Changing a nanobody against a Bacteroidota superoxide reductase

The target was a superoxide reductase from Bacteroidota, a type of iron enzyme that converts superoxide to hydrogen peroxide, and the sequence used may be just one domain of it. The site was a patch of strands and loops with a few helical residues alongside. The binder was a 113-residue nanobody.

Target sequence: MPRLFTYTDFAGGSDKVRAYADKHTPVIICDMEAERDTPFQAKVRIGMSIKHPNTSEHHFEYIQLWNLETLVGEVKLSCGSYGNNPIQIETVFTFIPKVSMRLTALAYCNKHGLWRSEEIFIKVYDKS

Starting nanobody: DVQLVESGGGLVQPGGSLRLSCAASESIFRNSMMAWYRQGPGEQRELVAVITSSGLTVYADSVKGRFTISRDNAKNMVYLLMSNLRPEDTAVYYCNRFRSRPWGQGTQVTVSS

Folding the sequences together gives this model.
Amino acid sequence: MPRLFTYTDFAGGSDKVRAYADKHTPVIICDMEAERDTPFQAKVRIGMSIKHPNTSEHHFEYIQLWNLETLVGEVKLSCGSYGNNPIQIETVFTFIPKVSMRLTALAYCNKHGLWRSEEIFIKVYDKS
Amino acid sequence: DVQLVESGGGLVQPGGSLRLSCAASESIFRNSMMAWYRQGPGEQRELVAVITSSGLTVYADSVKGRFTISRDNAKNMVYLLMSNLRPEDTAVYYCNRFRSRPWGQGTQVTVSS
Repeated sequence: MPRLFTYTDFAGGSDKVRAYADKHTPVIICDMEAERDTPFQAKVRIGMSIKHPNTSEHHFEYIQLWNLETLVGEVKLSCGSYGNNPIQIETVFTFIPKVSMRLTALAYCNKHGLWRSEEIFIKVYDKS
Repeated sequence: DVQLVESGGGLVQPGGSLRLSCAASESIFRNSMMAWYRQGPGEQRELVAVITSSGLTVYADSVKGRFTISRDNAKNMVYLLMSNLRPEDTAVYYCNRFRSRPWGQGTQVTVSS
């Protein structure tokens, strides 16, 4: 079974260990409430502070957004096309929610494994 | 019902420090990004800092290096340590889930010489 990492697995570490965790951890950035049947955007950013390598030998392959066990979307990433410079990756998923959600993002680094965001709860309400 | 209580504000001289606290209900706090906002006189409410449930943080440029957001998940508490305060930091400070409502009453911070 592939290992699944989270930022909290490294929370007690040194600054270098926390930087390692930061640059690999996807974070969901979105509103915490949504109106039913209205377009909703969830941005997924890999790392809040630290850029990640983007070489053919070391890069992220994909980002996925999940609502519980349901795949909302996946972005496949091209690697090496930007030279050897470290990058920070953001992507936006837009969809129309009908019920409250529990969103989790995954990001796969070909060298350092699969990383998971915190699960966040989005309350979906009716316009009165 | 009140689900958020901000505290720790007060009057302080420029260059001083304050530590704000936010007590939140479990339902607000669980698996959430928490944030501090502020609203100065006649101004719109602005984001000051965000912290994820795992402890990742983002700060507004105006406070970066001077303010520190932190959280205690066991106590459902969020904190804002404000250092090297300036008169322009004068505002009512609010805590909430990131980009969520409703708002609490806030806590007043006044920085004056």

On the target, the site included a stretch from Val27 to Glu33, along with Tyr7, Thr8, Asp22, Thr25, Arg45, Met48, Ser49, Gln88, Glu118, Ile120 and Tyr125. Residues are numbered sequentially along each chain, without an antibody numbering scheme.

Every structure and binding outcome here was computed, and nothing was measured. A script chose the changes, and each variant was built from and compared with the best design so far, the incumbent. The first incumbent was the starting nanobody, which could not be placed reliably on the target.

1. With threonine in place of the binder's Asn31 in CDR1 and asparagine in place of its Arg99 in CDR3, the interface was predicted to bind worse. The pair introduced a branched side chain in one loop and removed a positive charge from the other. Neither the incumbent nor the variant settled into a trustworthy position, so there were no contacts to explain the result. Both changes were dropped.

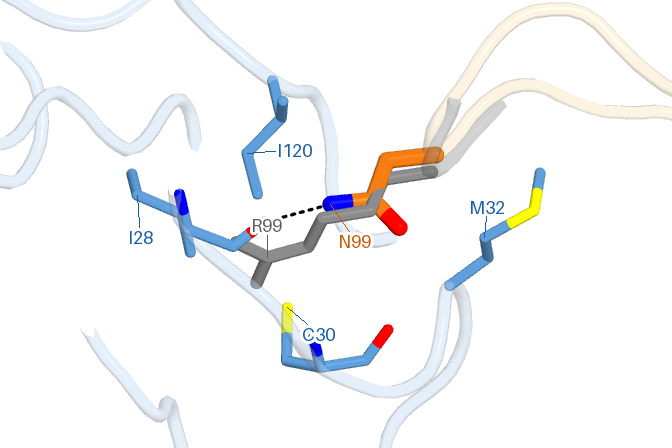
Asparagine in place of Arg99 near the target's Ile28, Cys30, Met32 and Ile120, with the old binder laid onto the new pose, the old side chain gray, the new one orange and target residues blue. Throughout, dashed lines are the polar contacts of just the one model drawn; the text goes by what most predictions agree on, which may be fewer bonds.

2. Once asparagine alone was introduced in place of the binder's Arg99, the nanobody became a weaker predicted binder. The placement was still uncertain, so no particular interaction could be blamed. In this background the change was unfavorable even without Thr31, and the starting sequence remained the incumbent.

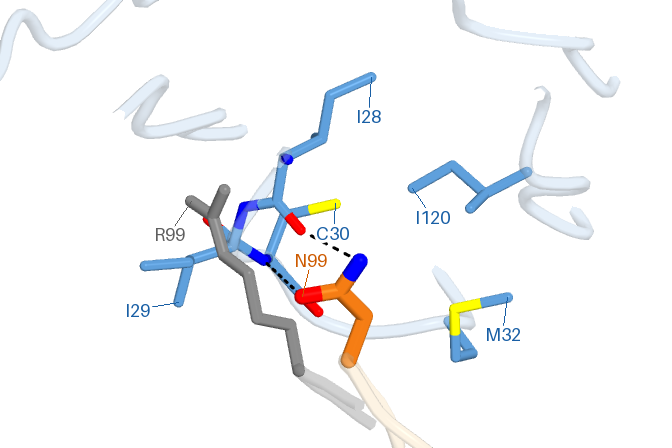
Asparagine in place of Arg99, with the old binder laid onto the new pose, beside the target's Ile28, Ile29, Cys30, Met32 and Ile120.

3. Glutamine in place of the binder's Met33 in CDR1, together with glycine in place of its Phe98 in CDR3, was predicted to leave it better able to bind. The nanobody now took up a well-defined position. Gln33 formed a hydrogen bond to the backbone of the target's Ile28, while Gly98 just grazed the target's Met32. An amide can donate hydrogen bonds where methionine cannot, and removing a bulky ring may have let CDR3 approach more closely. The credit could not be divided, and both changes were carried forward.

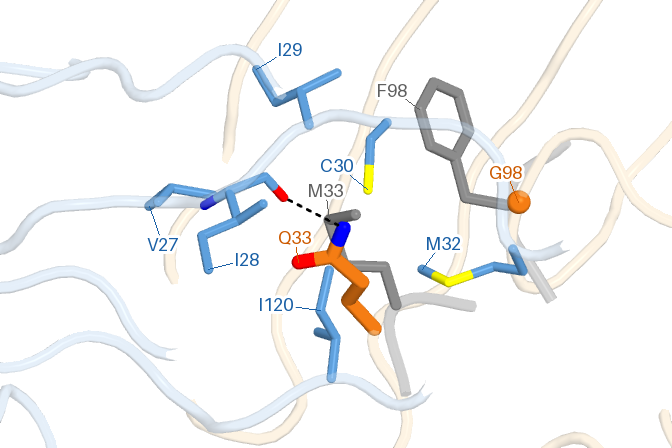
Glutamine in place of Met33 and glycine in place of Phe98, with the target's Val27, Ile28, Ile29, Cys30, Met32 and Ile120.

4. For the variant with arginine in place of the binder's Ser53 in CDR2 and threonine in place of its Ser100 in CDR3, predicted binding was about the same. Arg53 kept the backbone hydrogen bond to the target's Glu118, lay against that residue and replaced serine's side-chain hydrogen bond with a salt bridge. Thr100 kept serine's hydrogen bond and contact with the target's Glu33 and also reached its Met32. However, the neighboring binder residue, Arg101, lost its backbone hydrogen bond and salt bridge to Glu33. Gains and losses may have cancelled, and the incumbent stayed.

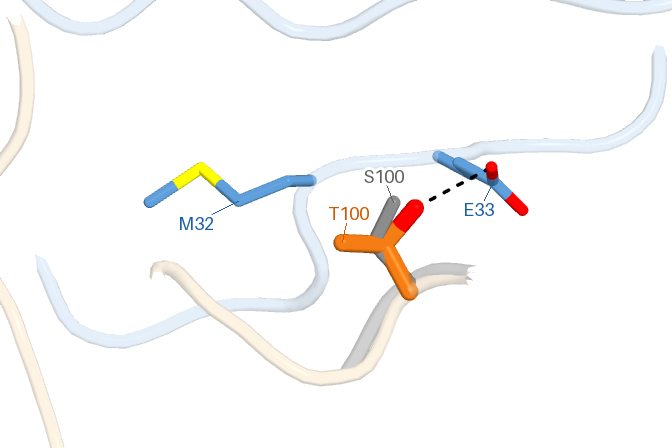
Threonine in place of Ser100, beside the target's Met32 and Glu33.

5. Once asparagine was introduced in place of the binder's Ser53 and glutamine in place of its Arg99, it was predicted to be neither appreciably tighter nor weaker. Asn53 held the target's Glu118 through its backbone only, giving up serine's side-chain hydrogen bond. Gln99 still rested against the target's Asp31 but, being neutral, lost the salt bridge. This suggested that neither lost interaction was essential, although one change could have masked the other. Neither was kept.

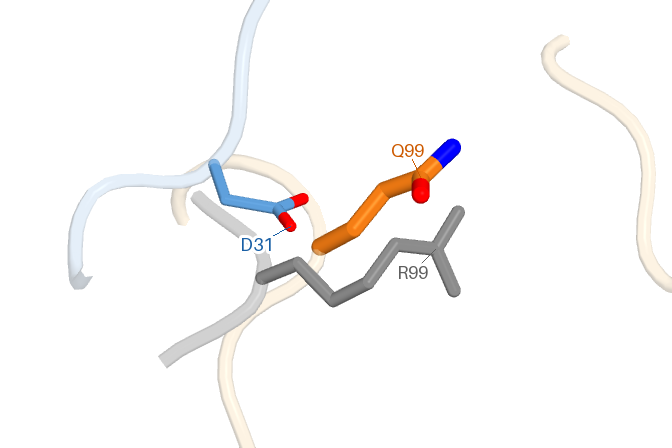
Glutamine in place of Arg99, beside the target's Asp31.

6. Arginine in place of the binder's Ser53, this time alone, was expected to leave it better able to bind. The backbone hydrogen bond to the target's Glu118 survived, and the hydroxyl's hydrogen bond gave way to a salt bridge. A long, positive side chain plausibly suited this acidic spot. The result also suggested that Thr100 had offset the benefit in variant 4, perhaps by disturbing the binder's Arg101. Arg53 joined the incumbent.

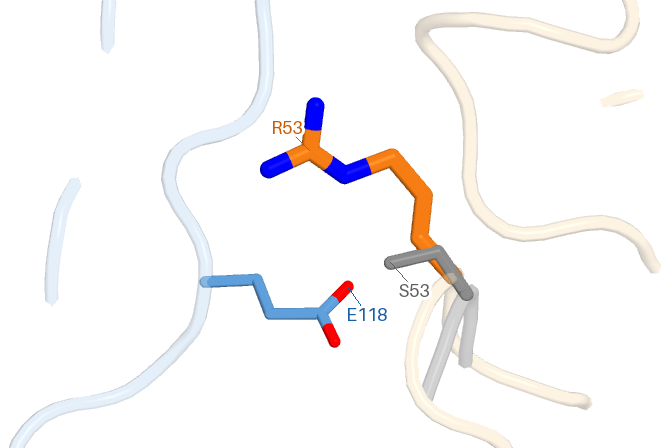
Arginine in place of Ser53, beside the target's Glu118.

7. With alanine in place of the binder's Gly98, the modelled interface bound worse. Glycine had only brushed the target's Cys30 and Met32, whereas alanine pressed against Met32. Meanwhile, the binder's Arg99 lost its main-chain hydrogen bond to the main chain of Met32. Even a methyl group seemed enough to hold the backbones apart, or else the loop needed a conformation that comes easily only to glycine. Gly98 stayed.

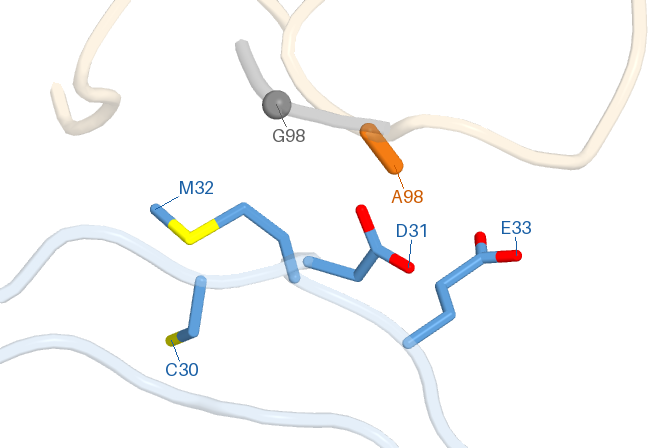
Alanine in place of Gly98, with the target's Cys30, Asp31, Met32 and Glu33.

8. Once leucine was introduced in place of the binder's Gln33 and histidine in place of its Thr52 in CDR2, it became a far weaker predicted binder. In the incumbent, Gln33 had bonded to the backbone of the target's Ile28 and leaned on Met32, while Thr52 sat against the target's Val27. The variant could no longer be placed reliably. Leucine has no side-chain hydrogen-bond donor, and histidine may have been too large beside Val27. Either or both could have been responsible, and both were discarded.

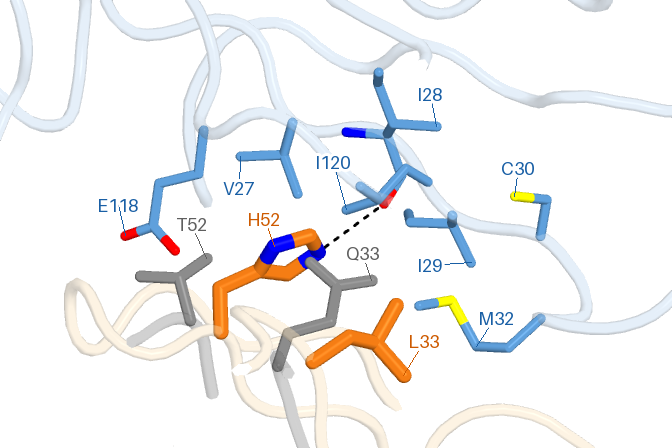
Leucine in place of Gln33 and histidine in place of Thr52, with target residues including Val27, Ile28, Met32 and Glu118.

9. Serine in place of the binder's Thr52, with glutamine in place of its Arg53, was predicted to leave it far less able to bind. Again no dependable binding position emerged. Serine lacked the methyl group that may have helped threonine fit against the target's Val27, and glutamine lacked the charge for a salt bridge with the target's Glu118. Neutral residues at position 53 had been tolerated earlier, which cast some suspicion on Ser52, but that change was never tested alone. The incumbent stood.

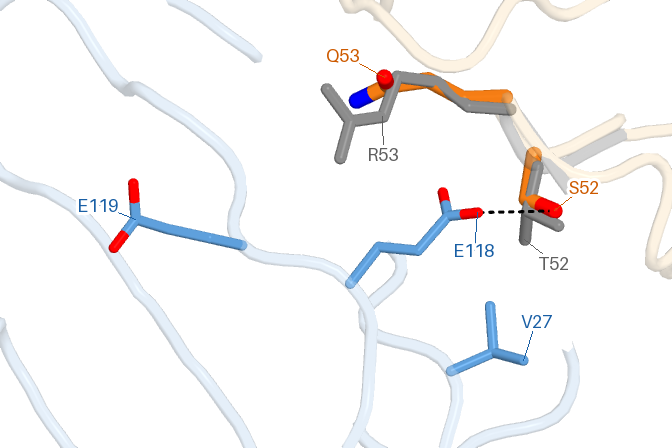
Glutamine in place of Arg53 and serine in place of Thr52, with the target's Val27, Glu118 and Glu119.

10. For the variant with glutamate in place of the binder's Ser54 in CDR2 and asparagine in place of its Ser100, predicted binding was worse. Ser54 had hydrogen-bonded to the target's Glu118 through both backbone and side chain. Glu54 kept the backbone bond, touched the target's Tyr7 and Thr8 and hydrogen-bonded to Thr8, but it brought a negative charge close to Glu118. Asn100 bonded to the backbone of the target's Met32 and Glu33, which serine had only skimmed, while the binder's Arg99 lost its main-chain bond to Met32. Repulsion, a shifted CDR3 or both may have outweighed the new contacts. Neither change was kept.

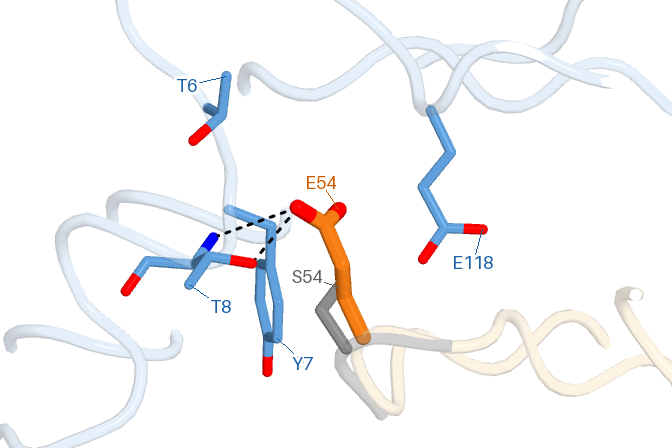
Glutamate in place of Ser54, with the target's Thr6, Tyr7, Thr8 and Glu118.

11. Once glutamine was introduced in place of the binder's Val58 in CDR2, it became a weaker binder by prediction. Valine had nestled against the target's Val27, Ile29, Arg45 and Met48. Glutamine retained Arg45 and Met48 but lost Val27 and Ile29. Those nonpolar strand residues were probably better covered by a compact, branched hydrocarbon than by a flexible amide. Val58 stayed.

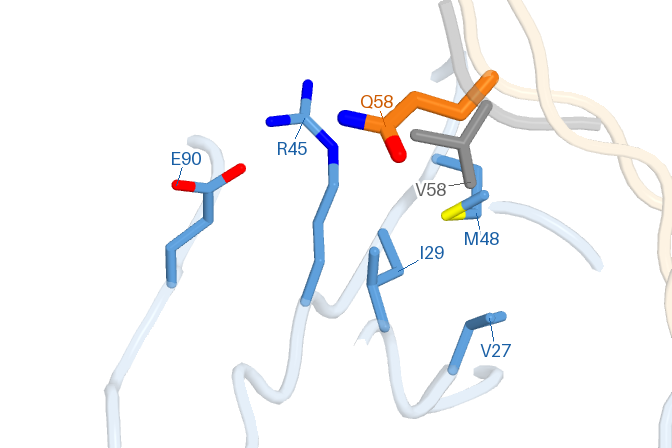
Glutamine in place of Val58, with the target's Val27, Ile29, Arg45, Met48 and Glu90.

12. Glycine in place of the binder's Ser54 was expected to leave it about as able to bind as before. The hydroxyl's hydrogen bond to the target's Glu118 disappeared, but the backbone bond remained. The backbone therefore seemed to do most of the work at this position. With no clear gain, the incumbent kept serine.

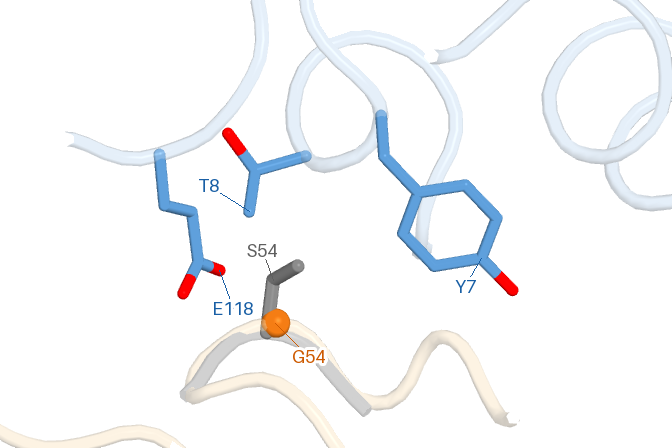
Glycine in place of Ser54, with the target's Tyr7, Thr8 and Glu118.

13. With glutamate in place of the binder's Arg97 in CDR3, the interface was computed to bind worse. Arginine had lain against the target's Met32, whereas glutamate made no lasting contact with the target. The binder's Arg99 also lost its contact with the target's Asp31 and its main-chain bond to Met32. The shorter side chain may have left the loop unsupported, and a negative charge was probably unwelcome near a stretch carrying Asp31 and Glu33. Arg97 was retained.

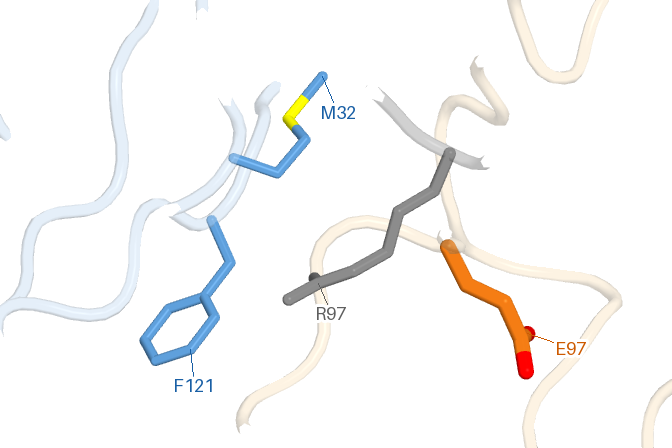
Glutamate in place of Arg97, with the target's Met32 and Phe121.

14. Once asparagine was introduced in place of the binder's Arg99 in the current incumbent, it became a far tighter predicted binder. Asn99 stayed against the target's Asp31 and exchanged the salt bridge for a hydrogen bond. The main-chain bond to the target's Met32 moved from binder position 99 to Gly98, and the binder's Ser100 settled against Met32. Farther away, the binder's Val50 gained contact with the target's Ile29, and its Lys64 no longer sat near the like-charged Arg45 of the target. The short amide apparently let the whole nanobody seat better. The same change had been unfavorable in variant 2, before Gln33, Arg53 and Gly98 were present, so its value depended on the background. Asn99 was carried forward.

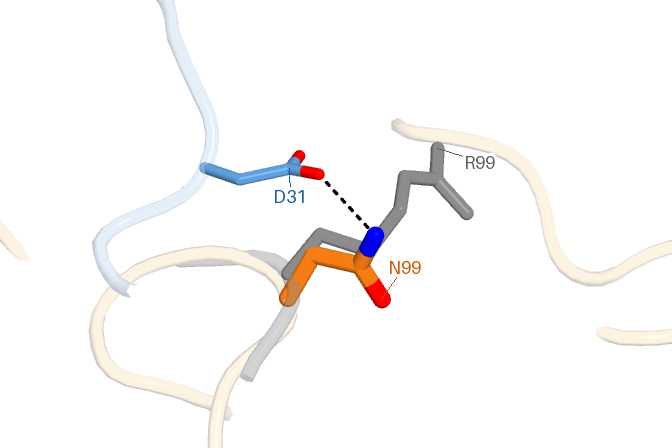
Asparagine in place of Arg99, beside the target's Asp31.

15. Asparagine in place of the binder's Leu56 in CDR2 was predicted to leave it less able to bind. Leucine had spanned the target's Tyr7, Asp22, Thr25 and Val27, but asparagine reached only Tyr7 and Val27. The binder's Val50 also lost the target's Ile29, and its Lys64 was again close to the target's Arg45. The smaller, polar side chain probably filled this spot less well and let the nanobody shift. Leu56 stayed.

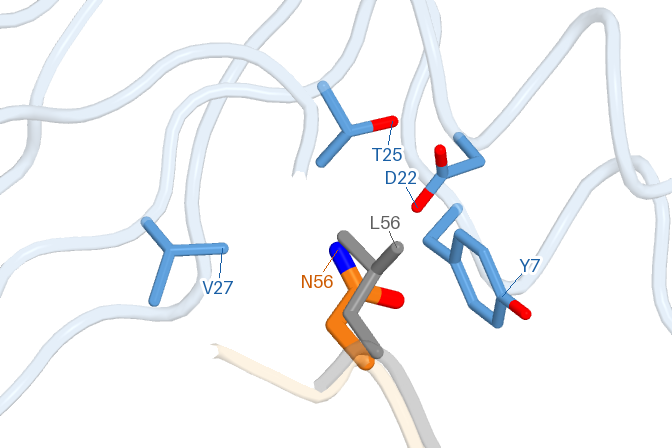
Asparagine in place of Leu56, with the target's Tyr7, Asp22, Thr25 and Val27.

The best design overall was variant 14, which differed from the start by Gln33, Arg53, Gly98 and Asn99. It had a confidently modelled interface and was predicted to bind far better than the starting nanobody.

Final nanobody: DVQLVESGGGLVQPGGSLRLSCAASESIFRNSQMAWYRQGPGEQRELVAVITRSGLTVYADSVKGRFTISRDNAKNMVYLLMSNLRPEDTAVYYCNRGNSRPWGQGTQVTVSS

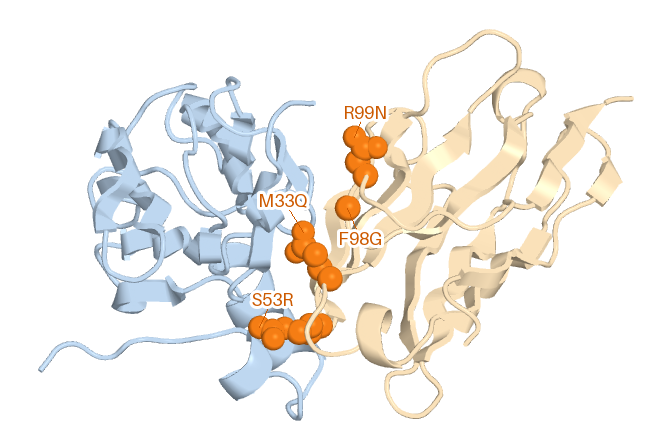
The whole final complex, with the target pale blue, the binder pale orange and the side chains that differ from the start as orange spheres.

Taken together, the predictions favored a binder that covered the target's Val27 and Ile29 and their surroundings with compact, mostly nonpolar side chains. The binder's Val50, Thr52, Leu56 and Val58 did this, while its Thr57 made a backbone hydrogen bond to the target's Ser49. Polar amides at 56 or 58 were disfavored, and both variants that altered Thr52 fared far worse, though each carried a second change.

At the target's Glu118, the predictions favored backbone hydrogen bonds from binder positions 53 and 54, with arginine at 53 and a small, neutral residue at 54. Arginine's salt bridge was absent from the final model, so it may not have been the whole reason for that preference.

Along the target's Ile28 to Glu33, the predictions favored close access to the backbone. That meant a hydrogen-bonding glutamine at binder position 33, glycine at 98 and, with the other changes in place, asparagine at 99 facing the target's Asp31. The binder's Ser100 was best left small, and its Arg101 paired with the target's Glu33 and rested on Tyr125. The things to avoid were even a methyl group at 98, an acidic residue at 97 and probably at 54, and extra contacts gained at the cost of main-chain bonding to the target's Met32.